Mutating a nanobody against L-threonine dehydrogenase

The target was the N-terminal portion of an L-threonine dehydrogenase from Bacilli.

Target sequence: MHKVMVTGCLGQIGSELVTQLRAQNGVDSVIATDIRRPDHNETVESGPFEVLDVTDYDRMLKIATDYQVDTLIHLAALLSAVAEERP

Starting nanobody, numbered sequentially rather than by an antibody scheme: QVQLQESGGGLVQPGGSLRLSCAASGDGFDEYSMGWYRQAPGHQRELVAVKISEDLIWYTESVKGRFTISRDNARKMVYLQMNSLKPEDTAVYYCNARNLVIRLDNLRGDDYWGQGTQVTVSS

Here is the predicted structure of the unmutated complex.
């Protein structure tokens, strides 16, 4: 089973993709992460979730080791889609 | 390092179709997730479609069922087929390459953009 870590999972794109991946490959195939943890959220409650600041490399590696993840789907990078307009 | 060049924009009537092309040159095309963004005058650039991997594609709600992103790795091409075009689709469309699917033993954060191609949908 291929396990992936998703960053930015609470955004519009991330929540849709986490739902899709969990439906396709199983709830435990995706470790959803976001810098925030809301009290009530379907993505947080539907499977594995960890709070992660993507600049915290040591914690990222810790989560990856704990969940046996080898691949990152880095959706937090898509938030920078407006970076040219906001230097 | 990849360089991107869009083409295929133009003027089209509502209900019409266009196919945008994005030609990539340089190294590493296969490593990138490919996306299309658009920006209308007075608006922020918005993500339209992204092909994260072979099996993982996302479209913004307003284009679902009308637009299809695809890629041809042998030719280093990315396409956006746009059907049933509406005036609100009028924008400059940009091709983007970035690392979204990243092996944890080889972290990368590259981000490349084309210059854009104008699409105008007008009756």
């Amino acid at each position: 089973m291929h396990k992936v870590m998703v960053t930015g999972c609470l955004g519009q794109i991330g929540s849709e993709l986490v739902t899709q991946l969990r439906a396709q490959n199983g709830v435990d195939s995706v470790i959803a992460t976001d810098i925030r943890r809301p009290d009530h959220n379907e993505t947080v409650e539907s499977g594995p979730f960890e709070v992660l600041d993507v600049t915290d490399y040591d914690r990222m590696l810790k989560i990856a080791t704990d969940y046996q993840v080898d691949t990152l789907i880095h959706l937090a990078a898509l938030l920078s889609a407006v970076a040219e307009e906001r230097p | 390092q990849v360089q991107l060049q869009e083409s295929g924009g133009g003027l089209v009537q509502p209900g019409g179709s266009l196919r945008l092309s994005c030609a990539a040159s340089g190294d590493g095309f296969d490593e990138y997730s490919m996306g299309w963004y658009r920006q209308a005058p007075g608006h922020q650039r918005e993500l339209v479609a992204v092909k994260i991997s072979e099996d993982l594609i996302w479209y913004t709600e307003s284009v679902k069922g009308r637009f299809t992103i695809s890629r041809d790795n042998a030719r280093k091409m990315v396409y956006l087929q746009m059907n049933s075009l509406k005036p609100e689709d009028t924008a400059v469309y940009y091709c983007n390459a970035r690392n979204l699917v990243i092996r944890l033993d080889n972290l990368r954060g590259d981000d490349y953009w084309g210059q854009g191609t104008q699409v105008t949908v007008s009756s």

All structures and binding changes were predicted by computer, and none was measured experimentally.

1. The first variant carried Leu107Gln in the nanobody's CDR3, where the leucine rested against the target's helical Tyr57. The mutation was predicted to be very harmful. No reliable complex emerged, suggesting that a polar amide was a poor substitute for a hydrocarbon beside the aromatic ring.

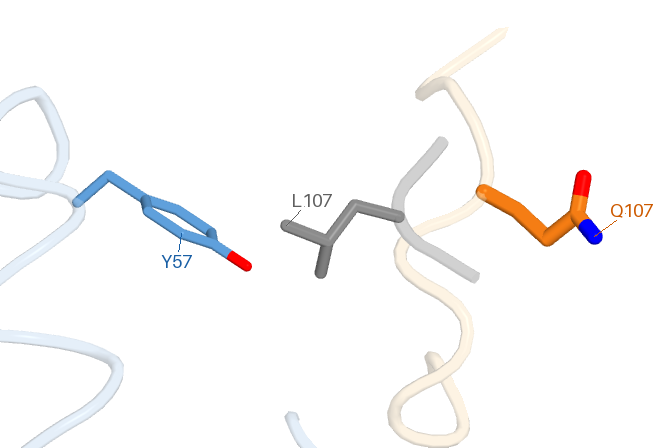
Leu107Gln beside target Tyr57, with the old side chain in gray, the new one in orange and the target in blue. These views use one predicted model apiece and draw its polar contacts as dashes; the discussion ignores those that don't recur across predictions.

2. Again from the starting design, Val101Ala shortened a CDR3 residue that grazed target Thr71 and Leu72, while Leu107Thr replaced the partner of target Tyr57. This variant underperformed badly in silico and could not be placed on the target with confidence. Losing the leucine may have sufficed, although the two effects were not separated.

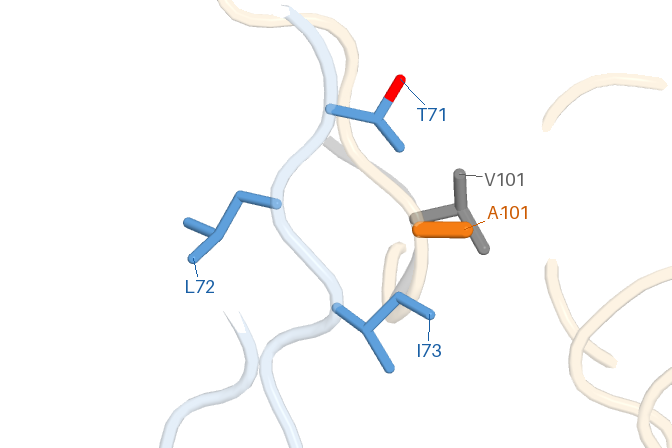
Val101Ala near target Thr71, Leu72 and Ile73.

3. Trp58Ile was paired with Leu107Val, another change opposite target Tyr57. The CDR2 tryptophan had lain against Gln12, Ile13 and Glu16 of a target helix, hydrogen bonding to the glutamate. The result was expected to be a much weaker binder, and its position was uncertain. Both replacements were hydrophobic, so size or shape probably mattered at one site or both.

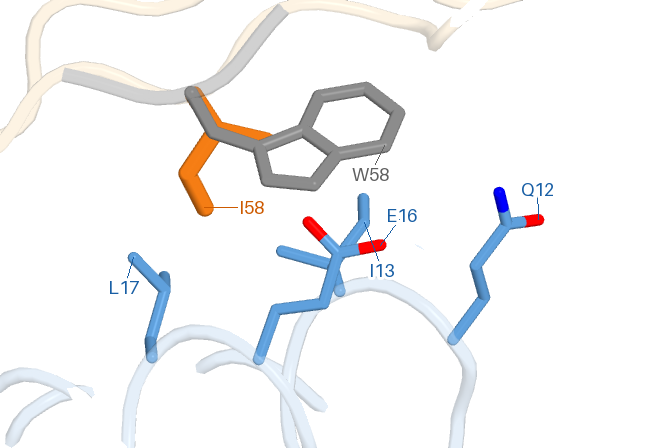
Trp58Ile laid onto the earlier design's pose, with target Gln12, Ile13, Glu16 and Leu17.

4. Trp58Tyr put a smaller ring at the same helix contact, and Asn106Arg altered a CDR3 residue with no consistent target partner. Together they were predicted to be strongly deleterious. With no dependable binding geometry, the contacts could not show which mutation was responsible.

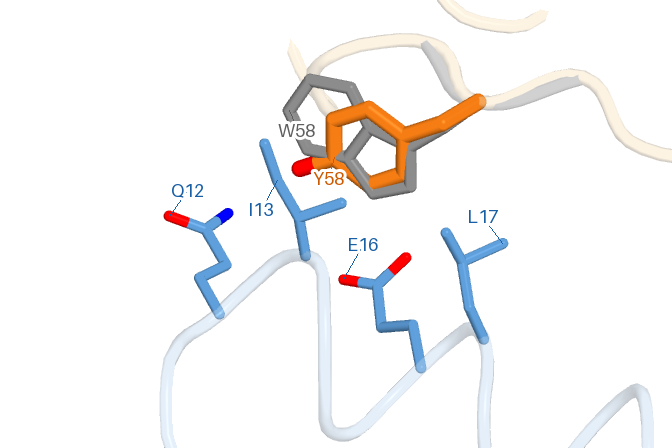
Trp58Tyr overlaid on the earlier design's pose, with target Gln12, Ile13, Glu16 and Leu17.

5. Ile102Asn changed a CDR3 residue that touched Leu72 and His74 on a target strand and shared a backbone hydrogen bond with Leu72. It was predicted to be harmful. Asparagine kept the bond but lost the packing, suggesting that this surface favored a nonpolar side chain. Elsewhere, binder Leu47 reached target Leu78, while binder Arg103 lost its salt bridge to target Asp70.

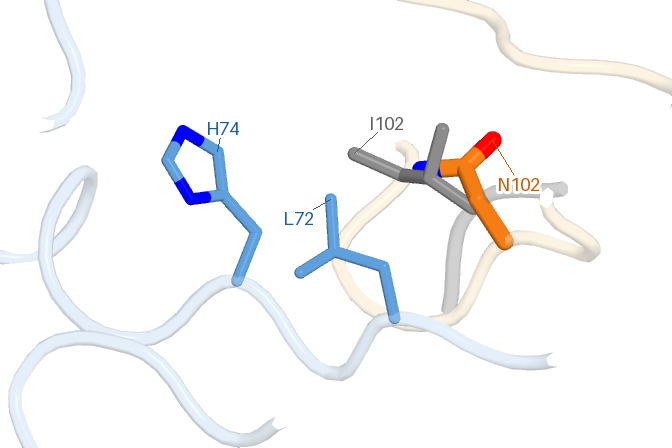
Ile102Asn beside target Leu72 and His74.

6. Trp58Tyr, facing target Gln12, Ile13 and Glu16, was next combined with Arg98Gln. The CDR3 arginine had hydrogen bonded to the backbone of target Ala77 and leaned on target Leu78. The pair was predicted to be neutral, and the starting design remained the best design so far. Tyrosine still touched target Ile13 and Glu16 without the hydrogen bond, while glutamine only brushed target Ala77, Leu78 and Ala81. Neither original hydrogen bond seemed essential, and the tolerance of tyrosine cast suspicion on Asn106Arg in variant 4.

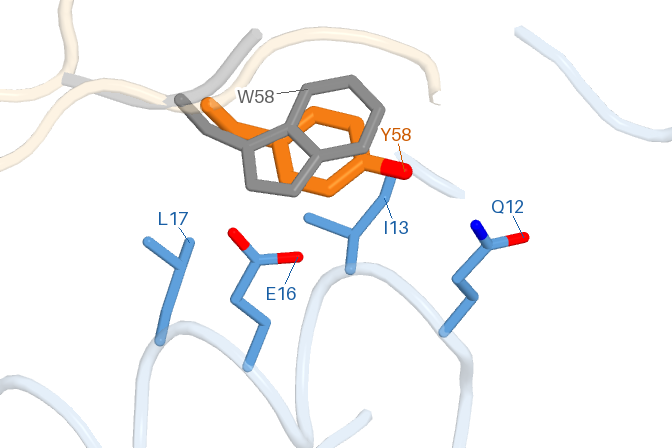
Trp58Tyr with target Gln12, Ile13, Glu16 and Leu17.

7. Asp55Lys reversed a CDR2 charge lightly touching target Gln20. Alongside it, Leu100Ser shortened a CDR3 residue that lay against target Leu78 and paired its backbone with that of target His74. A far weaker binder was expected, and no convincing complex formed. Lost hydrophobic contact was a plausible cause, though the charge reversal may have contributed.

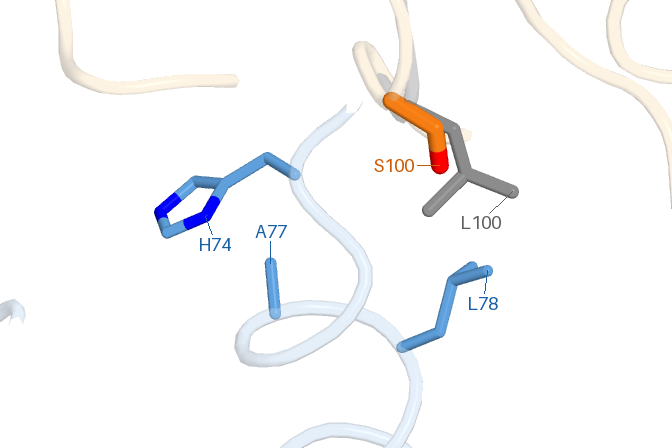
Leu100Ser near target His74, Ala77 and Leu78.

8. Ile52Gly removed the CDR2 side chain that met the target's helical Leu17. In silico, it underperformed by a wide margin. The binding mode became uncertain, perhaps because glycine both gave up a nonpolar contact and loosened the loop.

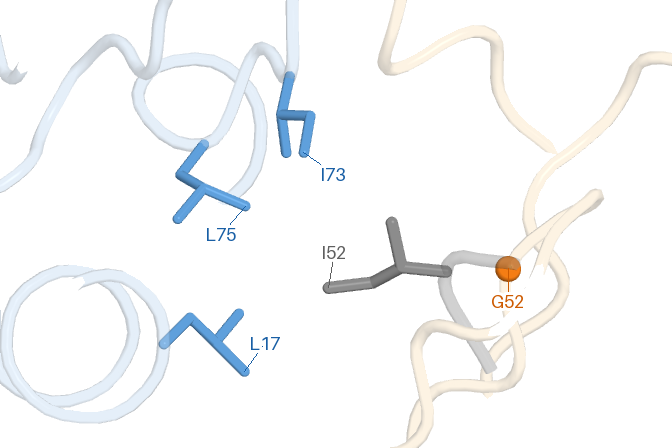
Ile52Gly laid onto the earlier design's pose, with target Leu17, Ile73 and Leu75.

9. Leu100Gln alone replaced the leucine contacting target His74 and Leu78. It was predicted to be highly deleterious, leaving no trustworthy placement. Glutamine can make the same backbone hydrogen bond, so the loss probably reflected a need for a hydrophobic side chain beside target Leu78.

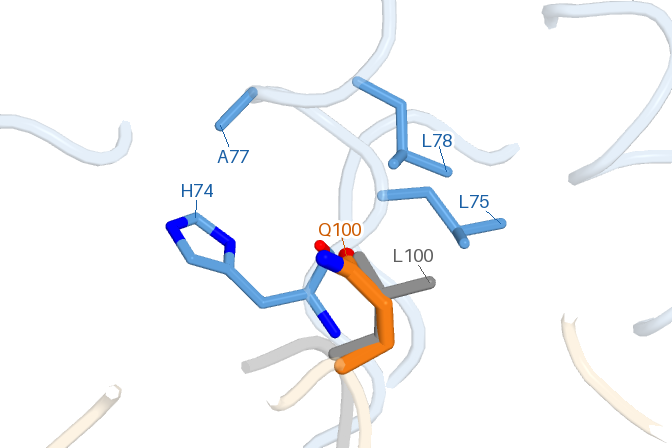
Leu100Gln with target His74, Leu75, Ala77 and Leu78.

10. Leu107Arg introduced a positive charge where leucine had met target Tyr57. This variant was expected to be a much weaker binder. It had no well-defined bound arrangement, reinforcing the inference that the site needed leucine's nonpolar bulk.

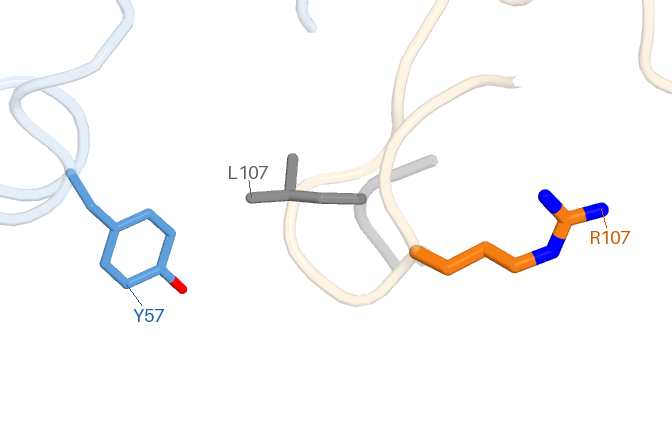
Leu107Arg overlaid on the earlier design's pose, beside target Tyr57.

11. Arg98Glu reversed the charge next to target Ala77 and Leu78. The change was predicted to be severely harmful, and the nanobody could not be positioned reliably. Since glutamine had been tolerated in variant 6, the negative charge was the likely problem, perhaps because it sat poorly near backbone carbonyl oxygens.

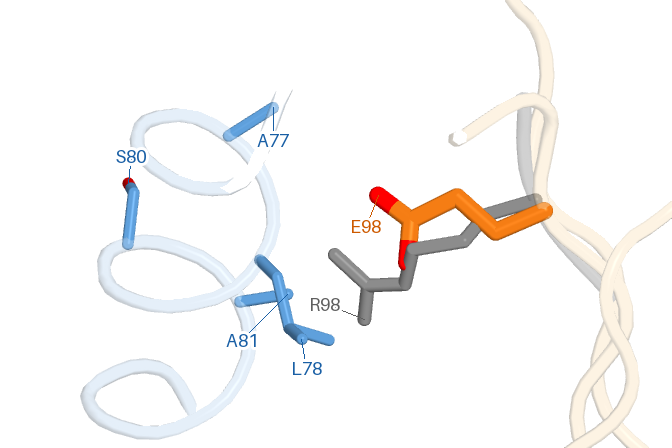
Arg98Glu near target Ala77, Leu78, Ser80 and Ala81.

12. Leu100Ile and Ile102Gly altered two residues bonded to the target strand, whose side chains had covered target Leu78 and target Leu72 and His74, respectively. The variant underperformed in silico. Both backbone bonds survived, but the packing at both sites disappeared, suggesting that backbone pairing needed side-chain support. Binder Val101, Leu104 and Leu107 gained contacts with target Ile73, Leu61 and Leu72, respectively. However, binder Leu104 left target Val69, and target Asp70 lost its salt bridge and backbone bond to the nanobody.

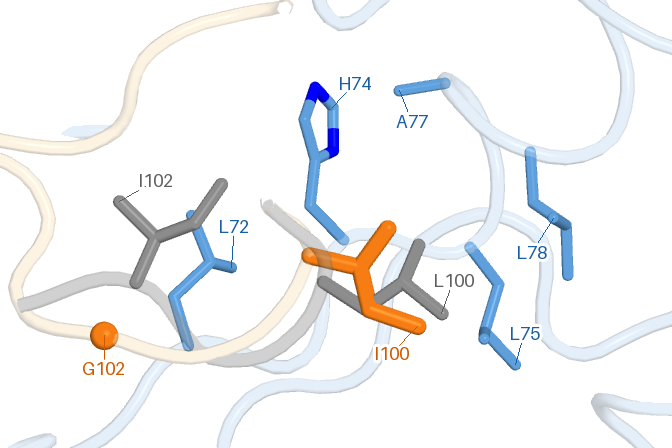
Leu100Ile and Ile102Gly with target Leu72, His74, Leu75, Ala77 and Leu78.

13. Arg98Lys exchanged one basic residue for another at the contact with target Ala77 and Leu78. It was predicted to be beneficial, and this variant became the best design so far. Lysine stayed against target Leu78 without the hydrogen bond to Ala77. A slimmer positive side chain may have fitted more easily, although the contacts alone did not explain the gain.

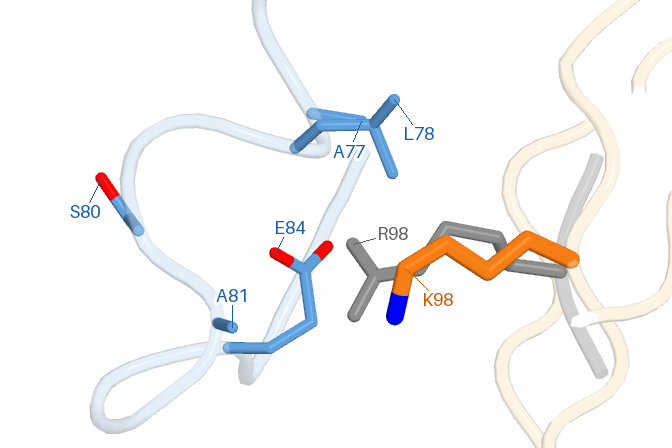
Arg98Lys with target Ala77, Leu78, Ser80, Ala81 and Glu84.

14. With Lys98 carried forward, Arg108Met replaced a CDR3 residue that made no lasting contact with the target. It was predicted to be very deleterious, and no credible complex was obtained. No direct contact accounted for this, but the arginine may have supported the loop's shape.

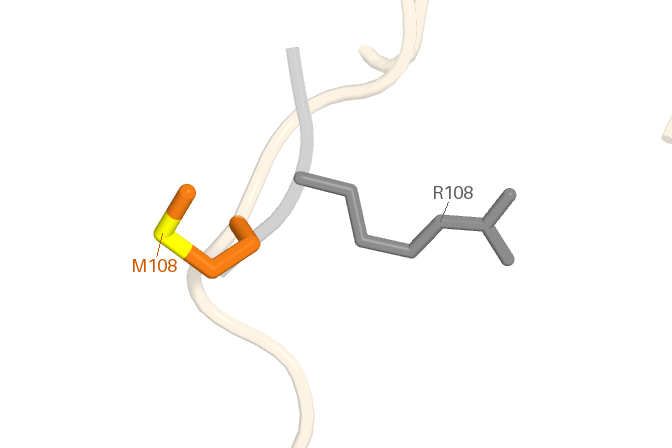
Arg108Met, with no target residue close enough to be drawn.

15. Trp58Gly removed a ring that now touched target Ile13 and hydrogen bonded to target Glu16, while Ile102Met changed the side chain over target Leu72 and His74. The pair outperformed the best design so far in silico, and both mutations were kept. Glycine scarcely reached target Ile13, and methionine retained the packing and backbone bond with target Leu72. Binder Val50 and Ile52 gained contacts with target Leu78 and Leu75, respectively, and binder Tyr59 formed a backbone hydrogen bond with target Gln12. Removing the ring may have let CDR2 settle closer, but neither mutation was tested alone.

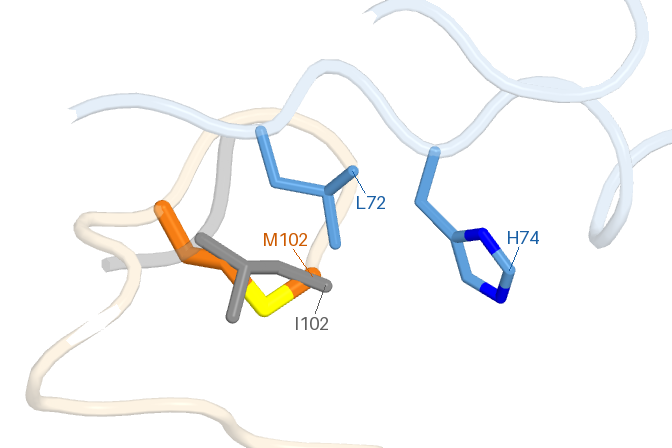
Ile102Met beside target Leu72 and His74.

16. Gly58Tyr restored a ring where glycine skimmed target Ile13, and Met102Ile reverted the residue on target Leu72. The combination was predicted to be very harmful. Tyrosine contacted target Ile13 and isoleucine regained target His74, but the nanobody shifted. Its Leu47 and Val50 separated from target Leu78, and its Ile52 from target Leu75. This fitted the idea that bulk at position 58 hindered neighboring contacts, without isolating that effect.

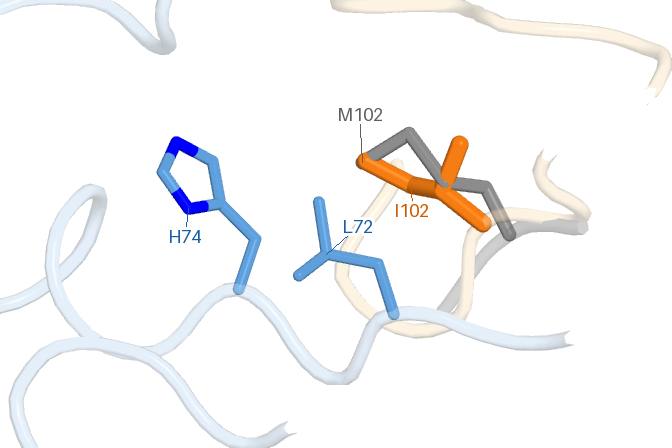
Met102Ile beside target Leu72 and His74.

17. Leu56Phe enlarged a CDR2 residue touching target Leu17 and Leu21. With it, Leu104Ile reshaped a CDR3 residue lying along target Val69 through Leu72, its backbone bonded to Asp70. The pair was predicted to be helpful and gave a new best design so far. Phenylalanine spread over target Glu16, Leu17 and Gln20, while isoleucine met target Ala64 and Asp70 and preserved the backbone bond. Binder Val101 also gained target Ile73, and binder Leu107 gained target Leu72. Broader coverage of the helix, a snugger CDR3 or both could have explained the benefit.

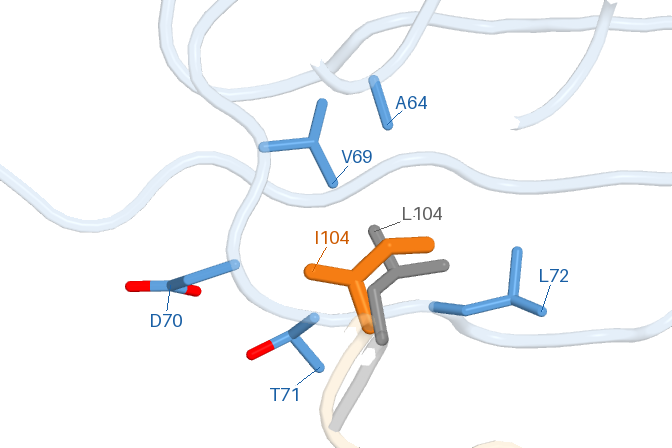
Leu104Ile with target Ala64, Val69, Asp70, Thr71 and Leu72.

18. On that background, Val50Phe enlarged a CDR2 side chain resting on target Leu78, and Lys98Thr shortened one in faint contact with target Ala77. A far weaker binder was expected. Phenylalanine still met target Leu78, whereas threonine had no regular partner. These small contact changes left the result unexplained, though crowding by the ring or loss of the lysine might have mattered.

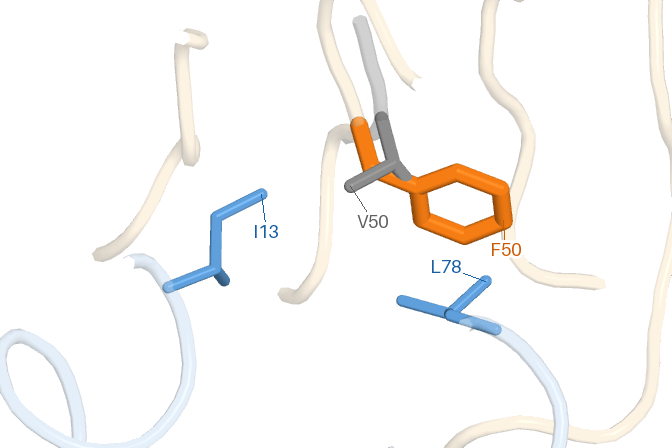
Val50Phe near target Ile13 and Leu78.

19. Met102Tyr and Leu107Lys replaced two residues that now shared target Leu72, with the methionine also touching target His74. This variant greatly underperformed in silico. Tyrosine preserved the methionine's contacts, but lysine no longer engaged the target. Given the earlier changes at position 107, lysine was the likelier cause, although tyrosine could not be cleared.

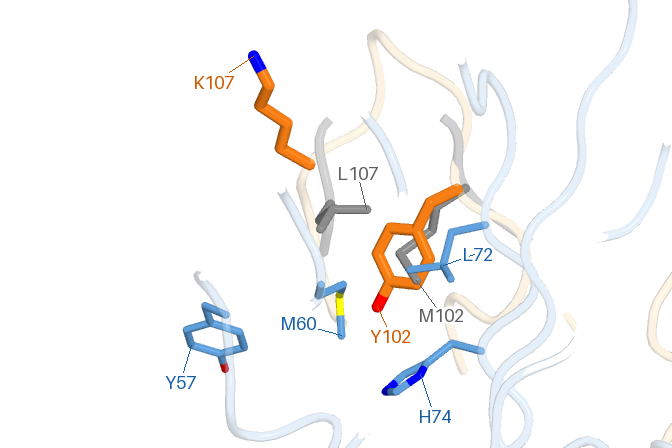
Met102Tyr and Leu107Lys with target Tyr57, Met60, Leu72 and His74.

The best design overall was variant 17, carrying Leu56Phe, Trp58Gly, Arg98Lys, Ile102Met and Leu104Ile. Its interface was modelled with confidence, and it was expected to be a much stronger binder than the starting nanobody.

Final sequence: QVQLQESGGGLVQPGGSLRLSCAASGDGFDEYSMGWYRQAPGHQRELVAVKISEDFIGYTESVKGRFTISRDNARKMVYLQMNSLKPEDTAVYYCNAKNLVMRIDNLRGDDYWGQGTQVTVSS

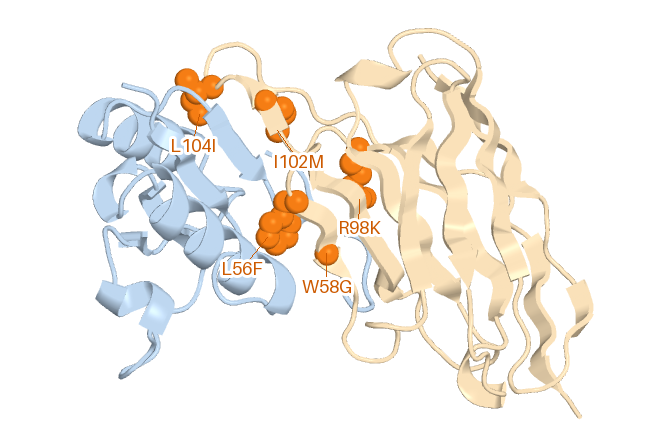
The final complex, with the target in pale blue, the binder in pale orange and the side chains that differ from the start as orange spheres.

The predictions favored a binder whose CDR3 ran along the target strand, with positions 100, 102 and 104 making backbone hydrogen bonds to target His74, Leu72 and Asp70. Nonpolar side chains supported this pairing: leucine at 100 against target Leu78, valine at 101 against target Ile73, methionine or isoleucine at 102, isoleucine or leucine at 104, and leucine at 107.

They also favored hydrophobic cover from binder Leu47, Val50 and Ile52 over target Leu75 and Leu78. Along the target helix from Gln12 to Gln20, binder Phe56 supplied packing, Asp55 and Tyr59 made backbone hydrogen bonds, and Lys64 formed a salt bridge with target Glu16. Phenylalanine at binder position 56 and glycine at 58 were supported only by paired mutations, whereas lysine at 98 helped on its own.

The changes to avoid in the binder, according to the predictions, were polar residues at 100, 102 or 107, a negative charge at 98, glycine at 52 and methionine in place of Arg108, even though that arginine had no consistent contact with the target.